# A helical minibinder against a diatom dioxygenase

The surface this binder covers is built from helices and loops, with a stretch of aromatic and other nonpolar side chains beside a cluster of arginines and glutamates. It belongs to a Bacillariophyta protein containing an extradiol ring-cleavage dioxygenase class III enzyme subunit B domain.

Target sequence: MKFPVLFLNHGGGPLPLMGRQLHLAAHMKQVVKQHLPLEKPKSIVVLSAHWESDPIKISSAEAPKMYYDYSGFPPETYKYQYPAPGSPQLATKIHSLFEDNGIPSELDPARGFDHGVFVPLMLMYPDADIPVVCVSLHSSLSADTNMEVGAALQPLRDEGVLILGSGYTFHNMHAFFNPSPETHEASKLFNEWLKTTITGPGNVATKLSRWEQAPGARVAHPREEHLMPLLIVMAAGGIGTTPKVIFDLPDDHENHAVSGYLFE

Starting binder, 75 residues: MTAEEFKKQLEELTKEFLKILREEEGDEAAEKMAEWVKLFDNHLPNPTKNPDFRKYMKAYHDFLEKEMAKVYFGQ

Predicted complex (target, then binder):
């Protein structure tokens, strides 16, 4: 049985844990019950927008620490704990999968959980009883290179592994300060392009490799690190997977459009 | 905070960021970033293969996130 692959929008820093961004927080609290198998995964592999490396890095600590990769927030936000174990055994297996696919990679025994990891997992699996391994994005931010990373992870689905992409389908901090009719139109156009491309006919990987040509693309992603987790996990889902839109926050006066995906 | 207040805050924070960038990376880096920031109000040209753009854009977004958190939470 293949475990589903999930992409979600992890919000801004610790905001979803602070009673903010309530649509995103509610989705993360409900996604396990609504969309994932009743049986918990044996382990979770997370690709966070907040970890980039060349070569690819794989977290290998037995007990990963927290990494509060934000600043300026209240003191209580630096006290969150997510004491899930790591898995050196799974990290070594992932290293072998990358080696078999010609992808250079390294184990990282010091990397802890950044907020792209612990924010979603605290809401999804608050008991922190499932082993977690993190895998970096490829720092080239190449769509093709990152989709190759994802494809190499696909066999883990047969081993009870939840592969989780943690990003944001609209990530423009300038637009957060200065939303405009132009940024709202771009978010609507880009979000529609993503949904149609991922769930539509044809070669999804080829279309996603050209994401920059989509309407609104560079307004949505002046820098594409928050998009790459979606491309990675789409590729991890593999051919024959049925993609589903499981979260669709439409553009309105208060927010730019974003969407979340399940690959079964 | 009103939309107009956020926009003025952004302008002031952007000037502060460019000053920091100039001190750390030099005049040319700051001038390149200043030109790129002007493009955010419209549609950015496609600078995907420019390593400096990717580096400075990440630094700019991290800076804005930090400063916005200070504004909202009084840190």
């Amino acid at each position: 049985m293949k475990f589903p692959v999930l992409f979600l929008n992890h919000g801004g820093g610790p905001l979803p844990l602070m009673g903010r961004q309530l649509h995103l927080a509610a989705h993360m609290k409900q996604v396990v019950k609504q969309h994932l198998p009743l049986e918990k995964p044996k382990s979770i592999v997370v690709l966070s927008a907040h970890w980039e490396s060349d070569p690819i890095k794989i977290s290998s600590a037995e007990a990963p620490k927290m990494y509060y990769d934000y600043s300026g927030f209240p003191p209580e936000t630096y006290k969150y704990q997510y004491p899930a174990p790591g898995s050196p055994q799974l990290a070594t297996k992932i290293h072998s999968l990358f080696e078999d696919n010609g992808i250079p990679s390294e184990l990282d025994p010091a990397r802890g959980f950044d907020h792209g990891v612990f924010v979603p997992l605290m809401l999804m699996y608050p008991d922190a009883d499932i082993p977690v391994v993190c895998v970096s994005l490829h720092s080239s931010l190449s769509a093709d290179t990152n989709m190759e990373v994802g494809a190499a992870l696909q066999p883990l689905r047969d081993e009870g592994v939840l592969i989780l992409g943690s990003g944001y389908t609209f990530h423009n901090m300038h637009a957060f300060f200065n939303p405009s009719p132009e940024t709202h139109e771009a978010s609507k156009l880009f979000n529609e392009w993503l949904k149609t491309t991922i769930t539509g006919p044809g070669n999804v990987a080829t279309k996603l490799s050209r994401w920059e040509q989509a309407p609104g693309a560079r307004v949505a992603h002046p820098r594409e690190e928050h998009l790459m987790p979606l491309l990675i996990v789409m590729a991890a889902g593999g051919i024959g997977t049925t993609p589903k839109v499981i979260f669709d926050l439409p553009d309105d006066h208060e927010n730019h459009a974003v969407s979340g995906y399940l690959f079964e | 905070m009103t939309a107009e207040e956020f926009k003025k805050q952004l302008e002031e924070l952007t000037k502060e960021f460019l000053k920091i960038l100039r001190e750390e990376e030099g005049d040319e880096a700051a001038e390149k970033m200043a030109e790129w920031v002007k493009l955010f109000d419209n549609h950015l040209p496609n600078p995907t293969k420019n390593p400096d753009f990717r580096k400075y854009m990440k630094a700019y977004h991290d800076f804005l996130e930090k400063e916005m958190a200070k504004v909202y939470f009084g840190q």

Every structure and outcome here comes from computation, with no experiment behind it.

## 1. Ala69→Leu

Predicted affinity falls with Ala69→Leu, in the binder's third helix. Alanine lies against target loop residues Gly72 and Phe73, whereas leucine keeps only Phe73, suggesting that a larger side chain fits this loop less well. The starting design stays.

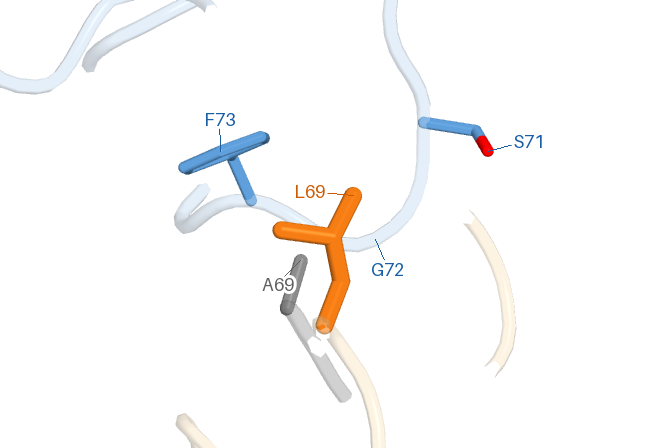
Ala69→Leu beside target Ser71, Gly72 and Phe73, with the old side chain gray, the new one orange and target residues blue. Here and below, any dashes link polar atoms that lie close in one sampled model; the text follows the consensus of the predictions, so the two can differ.

## 2. Met57→Asn

Met57→Asn, also in helix 3, is predicted to impair binding severely. Methionine rests on target Pro222 and Arg223, which the shorter, polar asparagine hardly reaches. Lost nonpolar packing is the likely cost, and the substitution is dropped.

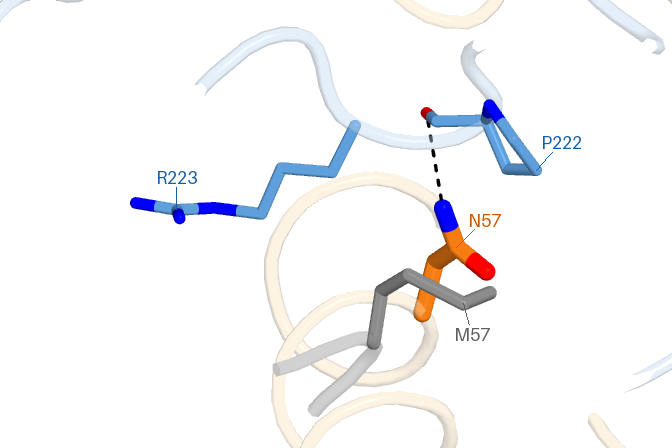
Met57→Asn next to target Pro222 and Arg223.

## 3. Asp41→Asn and Tyr72→Val

Pairing Asp41→Asn in helix 2 with Tyr72→Val in helix 3 lowers predicted affinity sharply. Beforehand, Asp41 only grazes target His174 and Asn178, while Tyr72 lies against target Phe176. The mutant cannot be placed reliably on the target, so its contacts are unknown. Losing an aromatic pairing may matter, but neither substitution is isolated, and neither is kept.

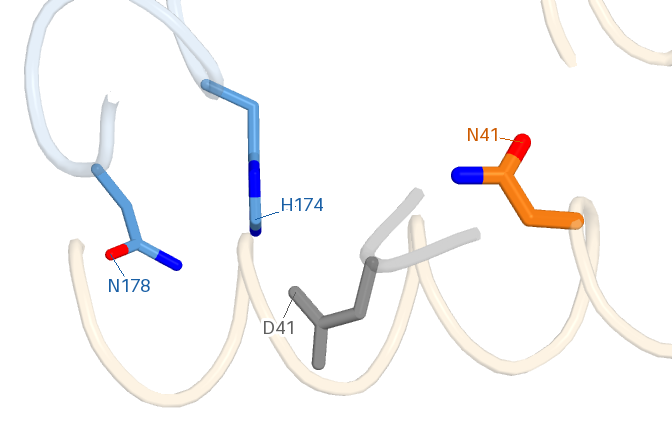
Asp41→Asn, overlaid on the earlier design's pose, near target His174 and Asn178.

## 4. Leu10→Tyr and Arg54→Glu

With Leu10→Tyr and Arg54→Glu, predicted affinity falls steeply. In the starting design, Leu10 of helix 1 nestles among target His174, Phe177 and Asn178. Arg54 of helix 3 forms a salt bridge with target Glu224 and a backbone hydrogen bond with Arg223. Tyrosine might crowd the first site and glutamate might repel Glu224, but the mutant has no dependable pose in which to check either idea. Both are discarded.

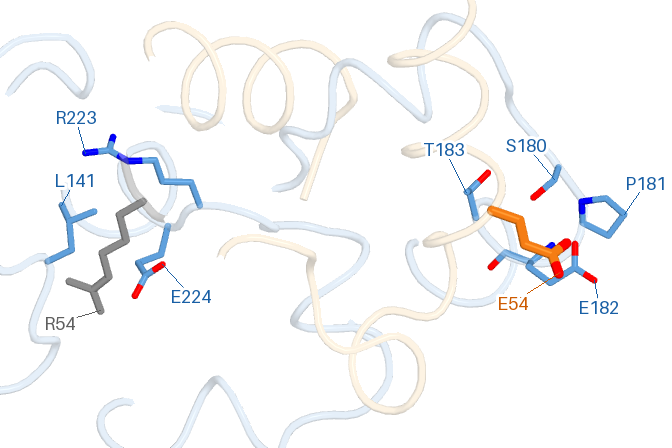
Arg54→Glu, overlaid on the earlier design's pose, with target residues including Glu182, Arg223 and Glu224.

## 5. Phe40→Met and His61→Ser

Together, Phe40→Met and His61→Ser are predicted to improve binding. In helix 2, methionine keeps phenylalanine's contact with target His174 but gives up Pro222. In helix 3, histidine's packing against target Asn172, Met173 and Pro222 gives way to a serine that just brushes His171 and Met173.

Elsewhere, binder Asp41 gains a hydrogen bond to target His174, and binder Glu65 meets target Met173. Less bulk may let the helices settle more favorably, though the credit belongs to the pair. This becomes the best design so far.

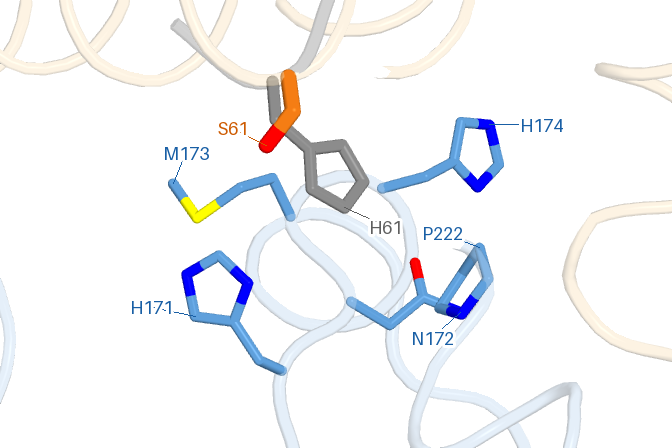
His61→Ser among target His171, Asn172, Met173, His174 and Pro222.

## 6. Phe6→Lys

Predicted affinity rises with Phe6→Lys in helix 1, and the substitution is carried forward. Both side chains lean on target Phe177. Lysine's methylene chain can cover a ring while its charge stays in water, but the unchanged contact does not explain the gain.

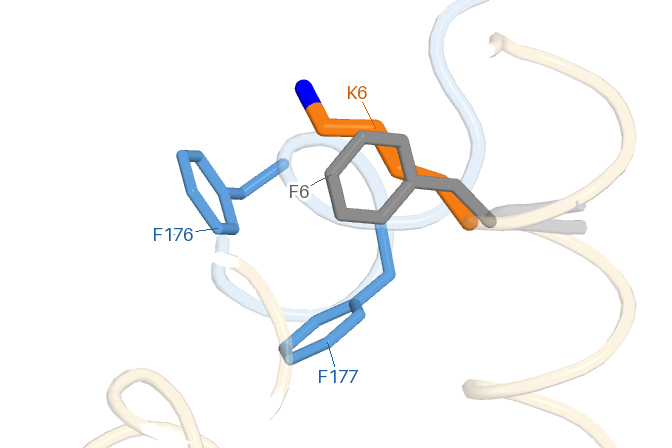
Phe6→Lys beside target Phe176 and Phe177.

## 7. Met68→Ala

Met68→Ala in helix 3 leaves predicted affinity about level. Methionine touches target Gly12, Met173 and Phe176, and alanine touches Phe177 instead. Binder Val71 also loses target Phe177, and binder Tyr72 loses target Leu15. Why these losses cost so little is unclear. Met68 stays.

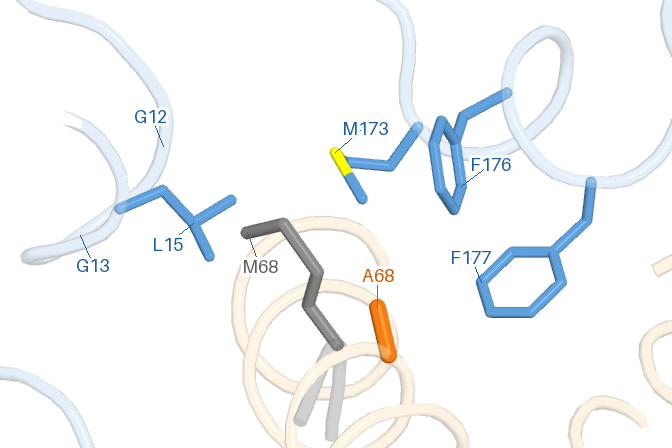
Met68→Ala with target residues including Gly12, Met173, Phe176 and Phe177.

## 8. Lys49→Gln

Lys49→Gln, in the loop before helix 3, makes little difference to predicted binding. A salt bridge to target Glu212 becomes a hydrogen bond, so a neutral polar partner appears sufficient. The best design so far retains lysine.

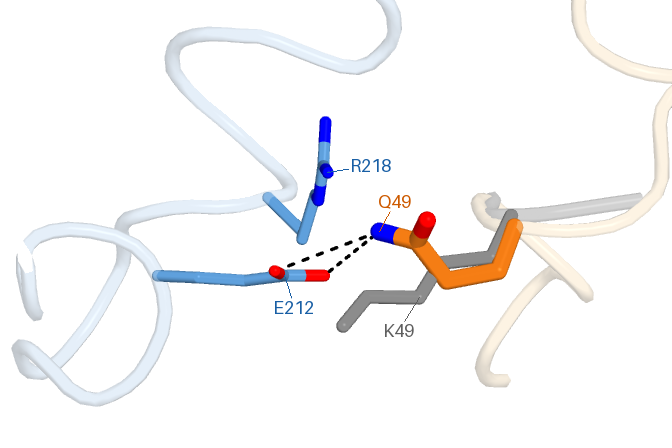
Lys49→Gln near target Glu212 and Arg218.

## 9. Arg54→Trp and Tyr72→Glu

Combining Arg54→Trp and Tyr72→Glu in helix 3 is predicted to impair binding greatly. Tryptophan removes a positive charge near target Arg218 and Arg223, but forfeits the Glu224 salt bridge and makes only glancing contact. Glutamate trades tyrosine's packing on target Leu15, Arg20 and Phe176 for a salt bridge to Arg20.

Binder Thr48, Lys49 and Tyr60 also lose their polar links to target Arg218, Glu212 and His174, respectively. The new charge pair apparently cannot offset such widespread losses, and neither substitution is kept.

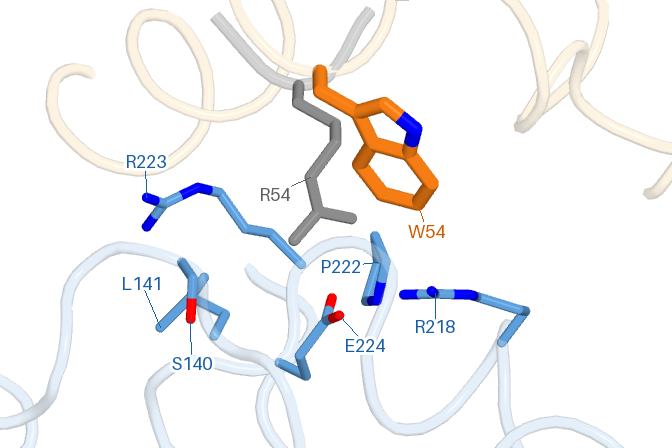
Arg54→Trp with target residues including Arg218, Pro222, Arg223 and Glu224.

## 10. Glu67→Tyr

Predicted affinity holds roughly steady with Glu67→Tyr in helix 3. Either side chain merely skims target Phe177, so the added ring seems to find little to cover. Binder Leu10 loses contact with target Asn178, and the mutant is set aside.

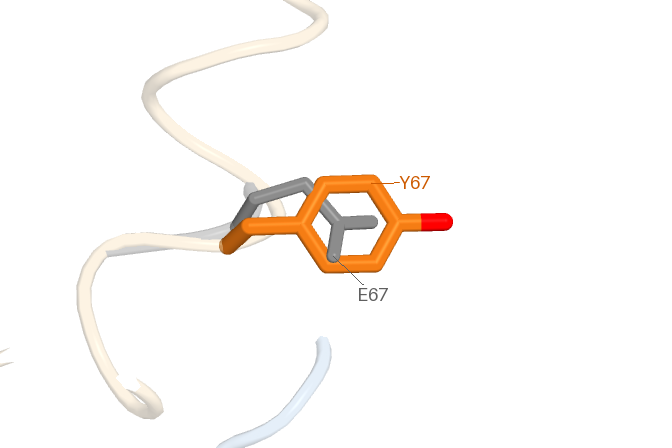
Glu67→Tyr, with no target residue near enough to draw.

## 11. Leu39→Arg

Leu39→Arg in helix 2 brings a large fall in predicted affinity and is not retained. Leucine has no consistent contact with the target, and the mutant's placement is uncertain, so contacts offer no explanation. One possibility is that a charge here disturbs packing between the binder's own helices.

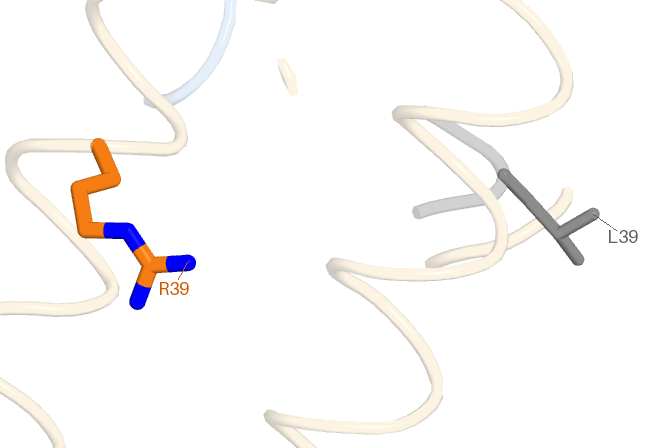
Leu39→Arg, overlaid on the earlier design's pose, with no target residue in drawing range.

## 12. Met57→Tyr

Met57→Tyr is predicted to improve binding. In the best design so far, methionine reaches only target Pro222, while tyrosine covers Arg223 too. Binder Thr48 gains contact with Pro222, although binder Leu10 loses target Asn178 and binder Tyr60 loses its hydrogen bond to target His174.

Aromatic faces pair well with proline rings and arginine side chains. A need for broad packing surface would explain both this result and that of asparagine in mutant 2. Tyr57 is carried forward.

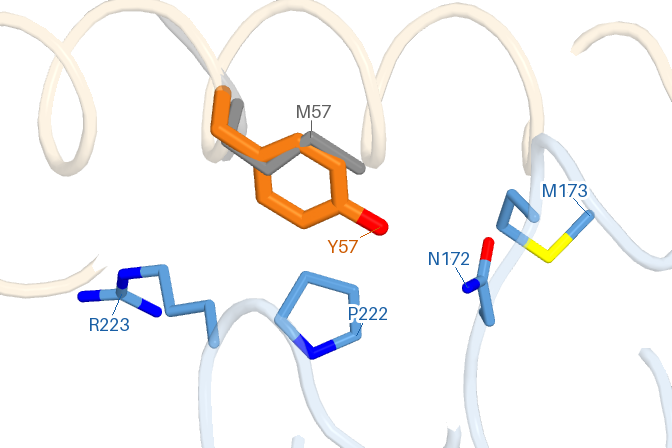
Met57→Tyr among target Asn172, Met173, Pro222 and Arg223.

## 13. His43→Leu and Phe73→Leu

When His43→Leu accompanies Phe73→Leu, predicted affinity falls. Binder loop position 43 touches target Glu182 either way. At the end of helix 3, binder Phe73 spans target Leu15, Met18, Arg20, Phe73 and Pro74, of which leucine retains only Pro74. That shrinking footprint is a plausible cause, though the substitutions are not tested separately. Both are dropped.

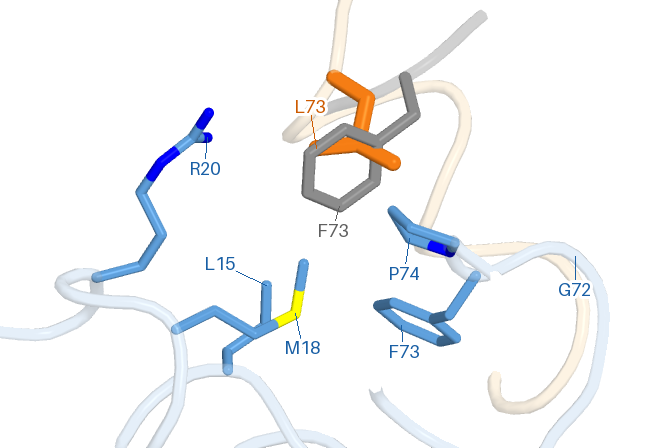
Binder Phe73→Leu facing target Leu15, Met18, Arg20, Phe73 and Pro74.

## 14. Asn46→Leu

The loop substitution Asn46→Leu has no clear effect on predicted affinity. Asparagine has no regular target partner, and leucine scarcely reaches target Pro222, probably burying too little surface to matter. Binder His43 gains a hydrogen bond to target Ser180 without evident benefit. Asn46 stays.

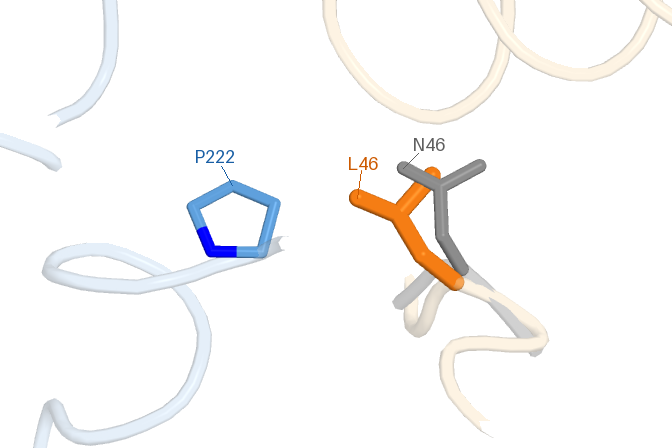
Asn46→Leu near target Pro222.

## 15. Lys49→Gln and Tyr60→Ala

With Lys49→Gln and Tyr60→Ala, predicted affinity drops sharply, and neither is kept. Glutamine again replaces the salt bridge to target Glu212 with a hydrogen bond. In helix 3, Tyr60 rests against target His174, whereas alanine makes no lasting target contact. Because Lys49→Gln alone is about neutral in mutant 8, albeit before Tyr57 is introduced, losing the Tyr60 ring is the likelier cause.

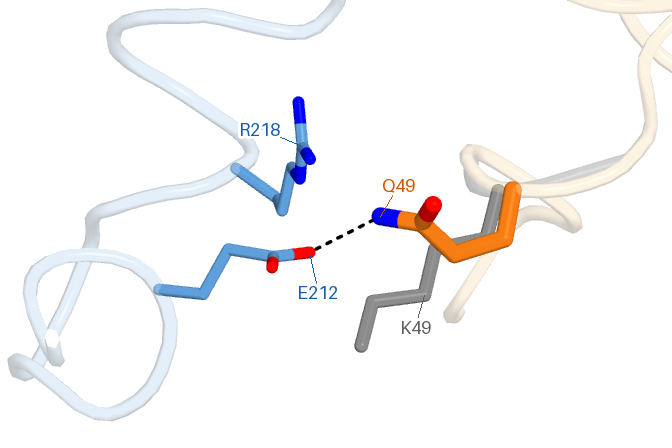
Lys49→Gln beside target Glu212 and Arg218.

## What this target wants from a binder

The best design overall is mutant 12, carrying Phe6→Lys, Phe40→Met, Met57→Tyr and His61→Ser. Its predicted affinity is far above that of the starting design.

Final sequence: MTAEEKKKQLEELTKEFLKILREEEGDEAAEKMAEWVKLMDNHLPNPTKNPDFRKYYKAYSDFLEKEMAKVYFGQ

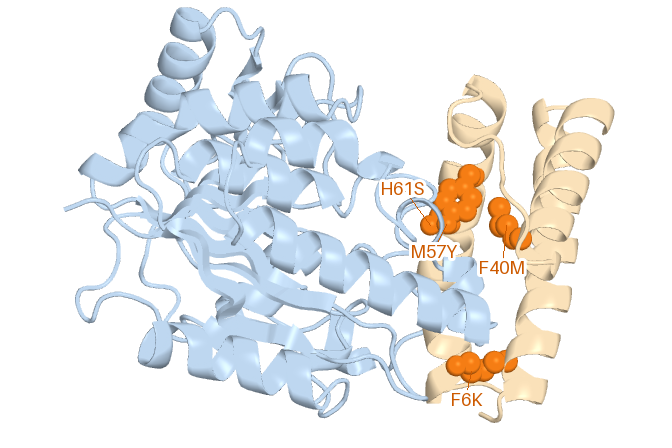
The final complex, with the target pale blue, the binder pale orange and side chains that differ from the start as orange spheres.

The predictions favor an interface carried largely by helix 3. Position 57 does best with a broad side chain over target Pro222 and Arg223, with tyrosine ahead of methionine and methionine far ahead of asparagine. Position 69 prefers small alanine to leucine. Paired substitutions suggest, less directly, keeping aromatic rings at binder position 60 against target His174, at 72 against Leu15 and Phe176, and at 73 against the patch around Met18 and Pro74. They likewise support binder Arg54 opposite target Glu224.

Binder Met40 and Ser61 are favored as a pair, and lysine is preferred to phenylalanine at position 6, beside target Phe177. Binder positions 46, 49, 67 and 68 tolerate the single substitutions tried. The predictions argue against trimming the side chains at 57, 60, 72 and 73, adding bulk at 69, or placing arginine at 39, even though that position has no consistent contact with the target.